# Minibinder variants against the Helicobacter felis SbcCD C subunit

Target, from the C subunit of the ATP-dependent exoDNAse nuclease SbcCD of Helicobacter felis: MSKNDDLTQIQRDPQEGDLSSLTSTQGGQGQALEAQNSLKSQVLELFQDSEVQEAMFQWLLNLFKSRDTTLLTQVEKAEQEARRQYEQAQAQIQEQQTTLARLERDLLALQKTERENQAELAKAH

Starting design, a 64-residue minibinder: MSKSEEELAIQRQVIIAMWKAFIKDYKAEKKDAEENGPGSEEAIKKLDAEIEISKEMIEVLEAL

This is the structural model for those sequences.
């Protein structure tokens, strides 16, 4: 009689994890789990889903509209500043990518020259 | 429907700014409650909790 536990309920850990991670978001039934989990982990995981991020943005925007209309001006300013910062970061990334592409071409050309020099030295004998 | 990676990154920064604005609003409410005298202790405790939660949300979002 091997009812020593682990064989009967081993699926608990891996199956429970699979079902929980693969199922849709636990809407109203997940409140107790969310209260026990680290807020940081939940928010990070949720914001990797663009549909969830959009829903949270709309929810926050509705809260702003309900509290004070002057807060909407702050949202507009924050969007303008975030767009400026994104454009600046994109310009920096583009400049770095251009530099890396040039350096890669130079490296490949040097490697080709080195191979050609070694081949010519081998032929001299 | 689907947002570009640029629009999602911008939206995330706007969400962070909205939480920072909530913190300012909660702190102003807390200060008013402190000035209006007795009976405000539960409200102040609730506002402190809301401020702390908002700071946690910002910290996570900034790590993305």
């Amino acid at each position: 009689m091997s009812k020593n536990d682990d064989l009967t309920q081993i699926q608990r850990d891996p199956q429970e994890g699979d079902l929980s991670s693969l199922t849709s978001t636990q809407g109203g039934q997940g409140q107790a789990l969310e209260a026990q989990n680290s807020l940081k982990s939940q928010v990070l995981e949720l914001f990797q889903d663009s549909e969830v991020q959009e829903a949270m943005f709309q929810w926050l925007l509705n809260l702003f509209k309900s509290r004070d209309t002057t807060l909407l001006t702050q949202v507009e300013k924050a969007e303008q500043e975030a767009r400026r910062q994104y454009e600046q970061a994109q310009a920096q990334i583009q400049e770095q990518q251009t530099t890396l592409a040039r350096l890669e071409r130079d490296l490949l050309a040097l490697q080709k020259t080195e191979r050609e020099n070694q081949a010519e030295l081998a032929k001299a004998h | 429907m689907s947002k570009s990676e640029e629009e999602l990154a911008i939206q995330r920064q706007v969400i962070i700014a909205m939480w920072k604005a909530f913190i300012k609003d909660y702190k102003a409410e807390k200060k008013d409650a402190e000035e209006n005298g007795p009976g405000s202790e539960e409200a102040i405790k609730k506002l402190d909790a809301e401020i702390e939660i908002s700071k946690e949300m910002i910290e996570v979002l900034e790590a993305l």

The modelled site lay on the target's helices, between L39 and Y86. It included a mostly nonpolar patch (L39, K40, V43, L44, F47), a polar group (S50, Q53, E54), a hydrophobic run from M56 to F64, and a mixed stretch that held R67, Q74, V75, R83 and Y86. The binder had two helices, called helix 1 and helix 2 here.

All structures and changes in binding came from computation, with none measured in an experiment. Each mutant was made from the best design so far and compared with it.

1. K3R + Q11Y was predicted to bind worse than the starting design. The first replacement kept a positive charge in the binder's opening loop, and the second exchanged an amide on helix 1 for a bulky aromatic ring. Neither design could be placed reliably on the target, so contacts did not explain the result, and the two effects could not be separated. Both replacements were dropped.

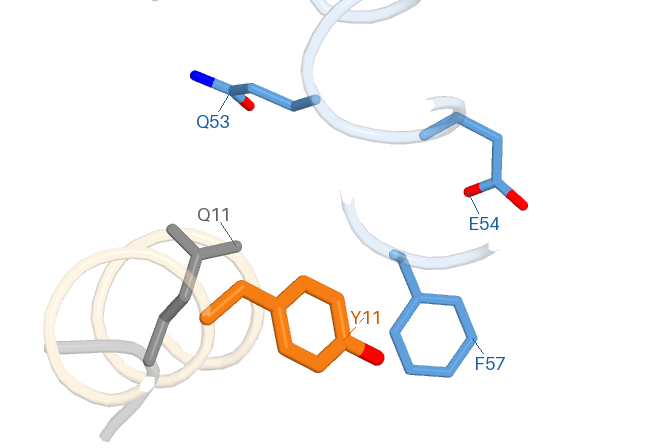
Q11Y is shown with the old side chain in gray, the new one in orange, and target residues Q53, E54 and F57 in blue. In every panel, a dashed line is a polar contact in that particular model; the text counts only contacts that most of the models share.

2. W19M left predicted binding about unchanged. A large, rigid indole on helix 1 gave way to a slimmer, flexible side chain that was still hydrophobic. The binder's position was uncertain both before and after, so the tie said little about what this residue could do in a settled interface. W19 stayed.

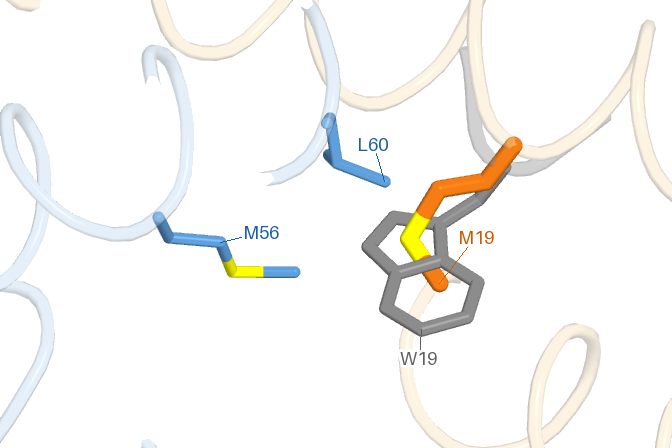
W19M is shown with target residues M56 and L60.

3. A21I had a large positive predicted effect. The binder, which had lacked a well-defined position, now took one up, with I21 of helix 1 resting against target F64 and Q74. Alanine offers only a methyl group, and the larger, branched isoleucine probably filled space beside the F64 ring and helped to anchor the helix. This mutant became the best design so far.

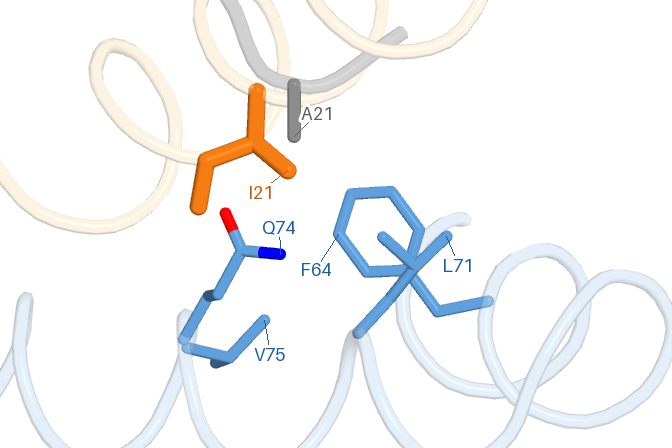
A21I is shown with target residues F64, L71, Q74 and V75.

4. With E29M, predicted affinity was about the same. Binder E29, on helix 1, had formed a salt bridge with target R67, whereas the uncharged methionine only grazed that arginine. The bridge therefore seemed to add little, as is common for charge pairs that compete with water. E29 was retained.

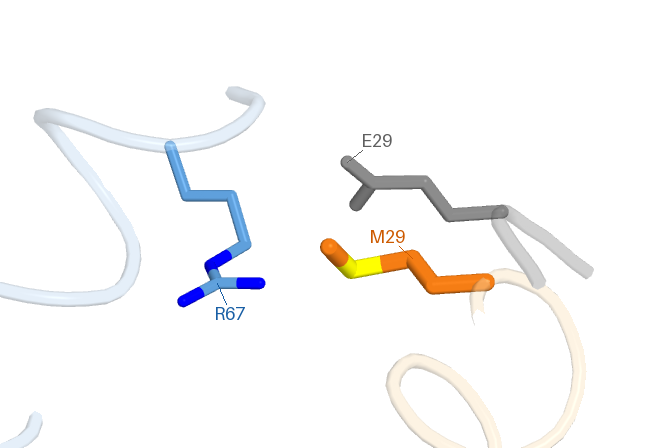
E29M is shown with target residue R67.

5. A9I + E56F was predicted to bind better. On helix 1, residue 9 lay against target Y86 as either alanine or isoleucine. On helix 2, E56 had made no lasting contact, but F56 met target L39, K40 and V43, and the binder shifted on the target. An aromatic ring suits those aliphatic side chains, including the carbon stem of the lysine, so this new packing was a plausible source of the gain. Neither replacement was tried alone, however, and both were carried forward with A21I.

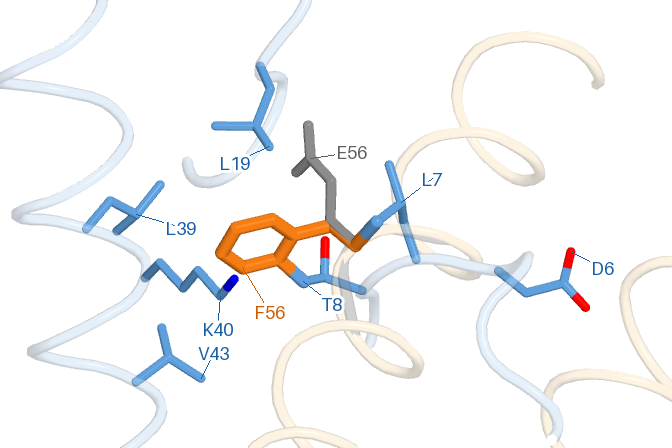
E56F is shown, with the old binder laid onto the new pose, among target residues including L39, K40 and V43.

6. The predicted effect of I53M was roughly neutral. I53, on binder helix 2, had only brushed target R12, and the methionine found no consistent partner. Elsewhere, binder L64 lost its contact with target F47. Neither contact appeared to matter much, and the replacement was not kept.

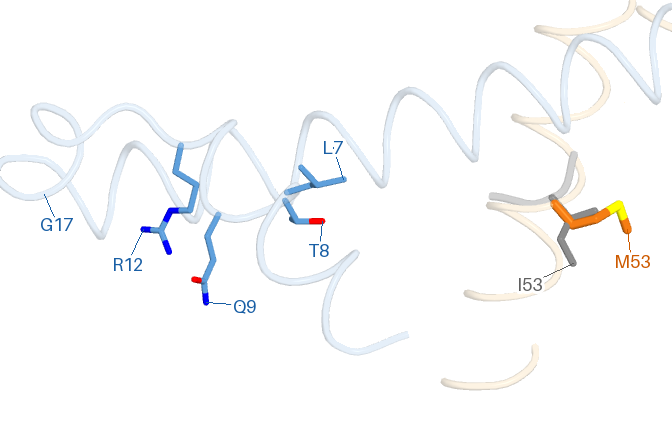
I53M is shown with target residues L7, T8, Q9, R12 and G17.

7. For I10Y + I58K, predicted affinity was far lower. I10, on helix 1, had packed against target R83 and Y86, whereas the tyrosine lay against A82 and R83 and missed Y86. The binder also moved, and its L64 left target F47. Residue 58, on helix 2, had no steady hold on the target in either form. The ring may have fitted poorly at position 10, or the lysine may have disturbed the binder's own packing, but this pair could not distinguish the two. Both were discarded.

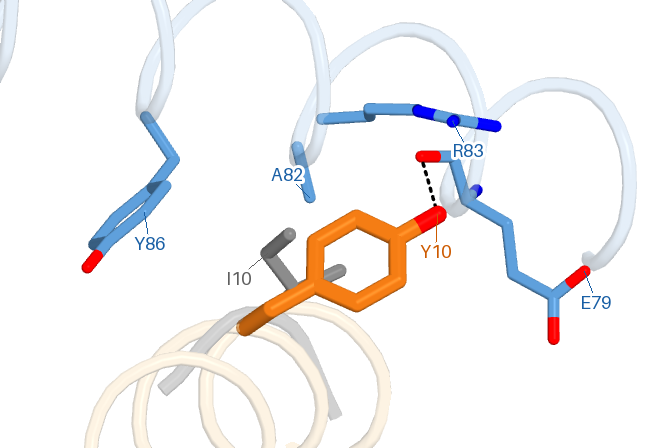
I10Y is shown with target residues E79, A82, R83 and Y86.

8. I10R + K20D was expected to hurt binding greatly. The packing of binder I10 against target R83 and Y86 gave way to a model with no dependable binding position. Arginine put a positive charge where a hydrophobic residue had met R83, which could have caused repulsion. Binder K20 had made no regular target contact, although aspartate reversed its charge and tends to weaken helices. Either helix 1 replacement could have contributed, and neither was kept.

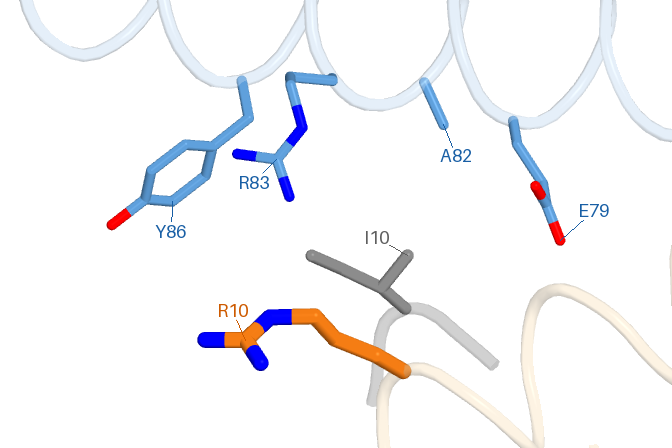
I10R is shown with target residues E79, A82, R83 and Y86.

9. I15F sharply reduced predicted binding. I15, on helix 1, had sat against target Q53, M56 and F57. The phenylalanine kept M56 and F57, left Q53 and reached F47 and L60, while the binder shifted. Binder V14 and A63 gained contacts with target F57 and L44 respectively, but binder W19 lost target M56 and binder M57 lost target V43. The ring was probably too bulky for the original fit, so that reaching new neighbours came at a cost to both helices. I15 stayed.

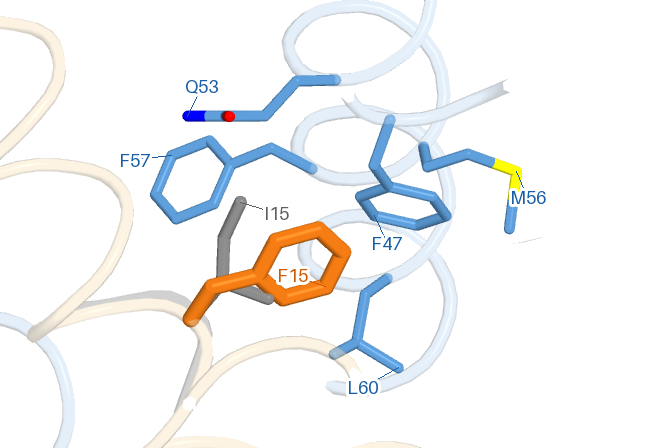
I15F is shown with target residues F47, Q53, M56, F57 and L60.

10. I10R on its own was predicted to bind far worse. With the isoleucine gone from target R83 and Y86, the binder again could not be placed with confidence. This showed that I10R was enough to produce a loss like that of mutant 8, though it did not show that K20D was harmless. Lost nonpolar packing and like charges near R83 were the likely causes. The best design so far stood.

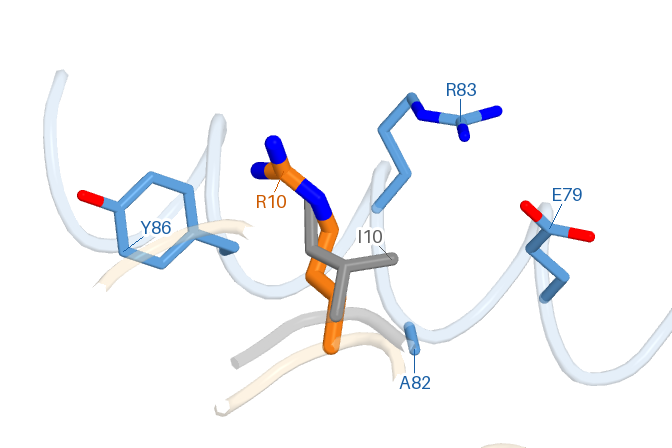
The single replacement I10R is shown with target residues E79, A82, R83 and Y86.

11. F22L improved predicted binding. Both side chains, on helix 1, lay against target L63 and F64, but the binder settled differently and its L64 lost contact with target F47. Since position 22 kept the same partners, the contacts alone did not account for the gain. One possibility was that the smaller leucine preserved the hydrophobic packing while letting the helix sit more comfortably. F22L joined A9I, A21I and E56F in the best design so far.

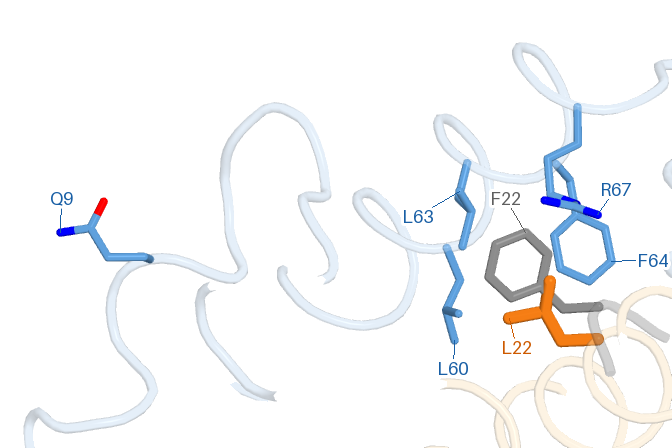
F22L is shown with target residues including L60, L63, F64 and R67.

12. The predicted effect of I10Y alone was negative. Binder I10 had by now been touching target A82, R83 and Y86, and the tyrosine kept only A82 and R83. Its neighbours suffered too: binder E7 lost its salt bridge to target R83, and binder I9 came away from target Y86. As both a large aromatic residue and a long charged one had fared poorly here, the position seemed to need a compact nonpolar side chain. The loss was smaller than in mutant 7, but the parent designs differed, so the gap could not be assigned to I58K. I10 was retained.

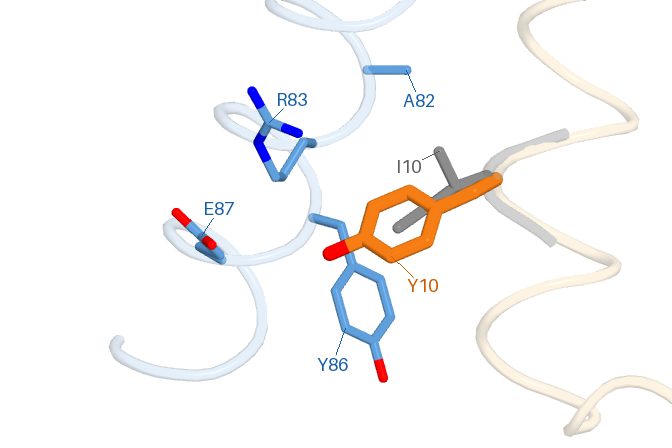
I10Y is shown with target residues A82, R83, Y86 and E87.

13. Predicted binding was essentially unchanged by E6L + E50N. Residue 6, early in helix 1, leaned on target Y86 as either glutamate or leucine, and residue 50, on helix 2, had no persistent target partner in either form. Binder L64 regained target F47, while binder I10 lost Y86. A more hydrophobic neighbour for Y86 thus brought no evident benefit in this pairing, and neither replacement was carried forward.

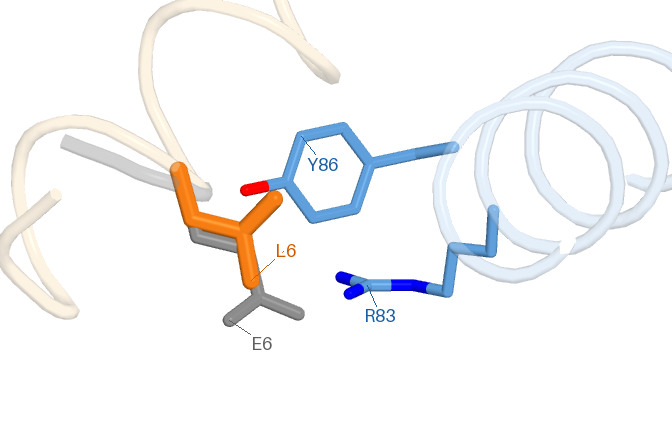
E6L is shown with target residues R83 and Y86.

14. I21E lowered predicted affinity. The glutamate still reached target F64 and Q74, as the isoleucine had, and binder I15 even gained a contact with target L60. The difference probably lay in chemistry, since a carboxylate held against a phenyl ring gives up water without gaining an opposite charge. Together with mutant 3, this suggested that position 21 needed both reach and hydrophobic character. I21 stayed.

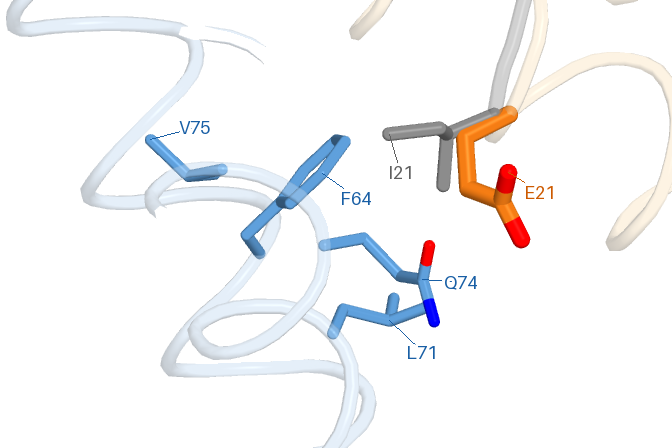
I21E is shown with target residues F64, L71, Q74 and V75.

15. V60I was expected neither to help nor to hurt appreciably. On helix 2, both residues nestled against target K40, V43 and L44. Binder L64 picked up target F47, while binder M57 lost target V43. The patch apparently had room for one more carbon but offered no net reward for it, so V60 remained.

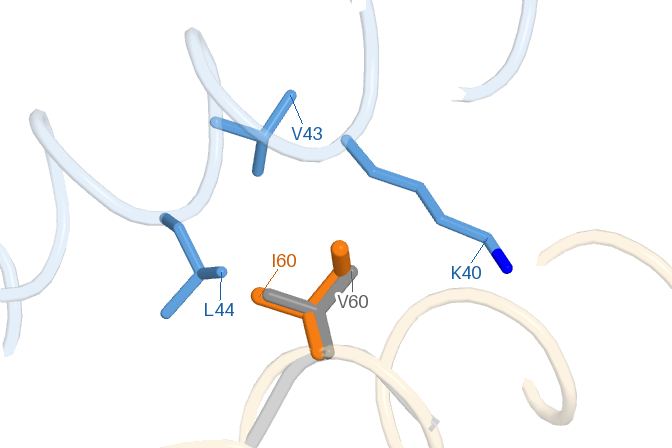
V60I is shown with target residues K40, V43 and L44.

16. M18L was predicted to bind worse. M18, on helix 1, had reached into a hydrophobic cluster of target F57, L60, L61, F64 and V75. Leucine kept all of these but L61, and new contacts from binder V14 to target A78 and from binder I15 to target L60 did not compensate. Methionine's longer, unbranched chain probably extended further into the cluster than the forked leucine could. The replacement was dropped.

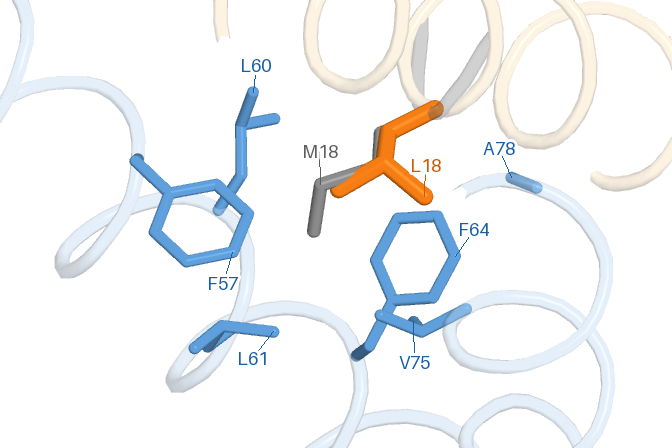
M18L is shown with target residues F57, L60, L61, F64, V75 and A78.

17. I53N made little difference to predicted affinity. Neither the isoleucine nor the asparagine held a stable target contact from this part of helix 2. With both methionine and a small polar residue tolerated, position 53 appeared to lie outside the working interface. The best design so far kept I53.

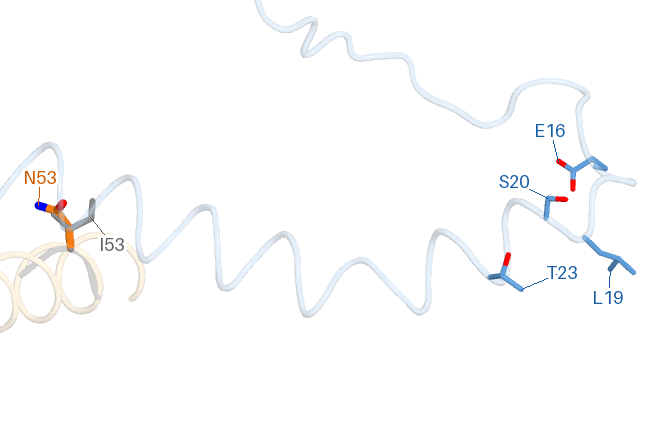
I53N is shown with target residues E16, L19, S20 and T23.

18. W19Y + D25Q was predicted to bind about as well as the best design so far. On helix 1, W19 had covered target M56, W59 and L60, whereas the smaller tyrosine met only L60. The salt bridge from binder D25 to target R67 became a hydrogen bond from Q25, which also rested on target L71. Binder V14 and I15 gained contacts with target F57 and L60 respectively. Gains may have offset losses, or both replacements may have been mild, and neither was kept.

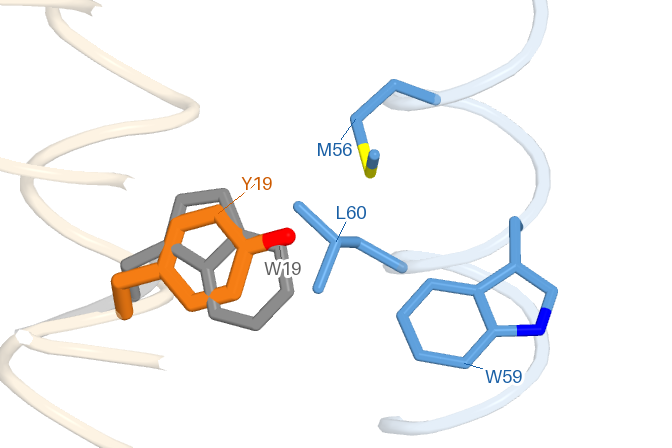
W19Y is shown with target residues M56, W59 and L60.

The best design overall was mutant 11, which differed from the start by A9I + A21I + F22L + E56F. It was predicted to bind far better than the starting design, and its interface was modelled with confidence.

Final sequence: MSKSEEELIIQRQVIIAMWKILIKDYKAEKKDAEENGPGSEEAIKKLDAEIEISKFMIEVLEAL

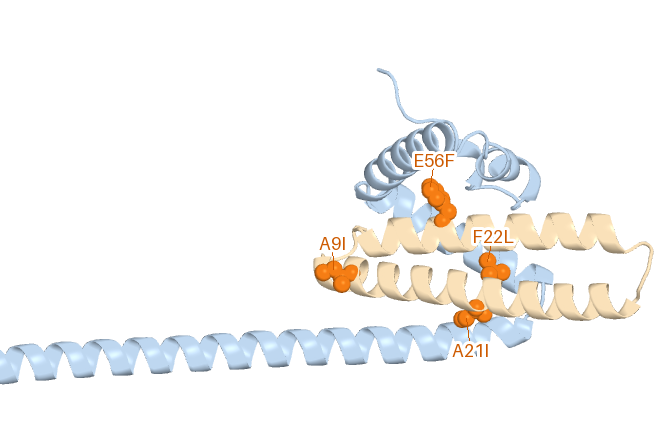
The whole final complex is shown with the target in pale blue, the binder in pale orange, and the side chains that differ from the start as orange spheres.

Against this target, the predictions favored a hydrophobic stripe along binder helix 1, with each side chain sized to its place. Isoleucine suited position 10 against target A82, R83 and Y86, and position 15 against target Q53, M56 and F57. Methionine suited position 18, where it reached target L61. Around target F64, isoleucine was preferred at position 21, where it gave the largest predicted gain, and leucine was preferred to phenylalanine at position 22. On helix 2, F56 and V60 covered the target patch from L39 to L44, although F56 was supported only jointly with I9.

Polar contacts bordered this packing in the final model. Binder E7 paired with target R83, binder D25 and E29 with target R67, and binder E59 with target K40, while binder Q11 hydrogen-bonded to target Q53 and E54. Either bridge to R67 could be given up with little predicted change in the mutants tried, and binder positions 6, 19, 50, 53 and 60 also tolerated their replacements. The predictions argued against arginine at 10, glutamate or alanine at 21, aromatic rings at 10, 15 and 22, and the shorter, branched leucine at 18.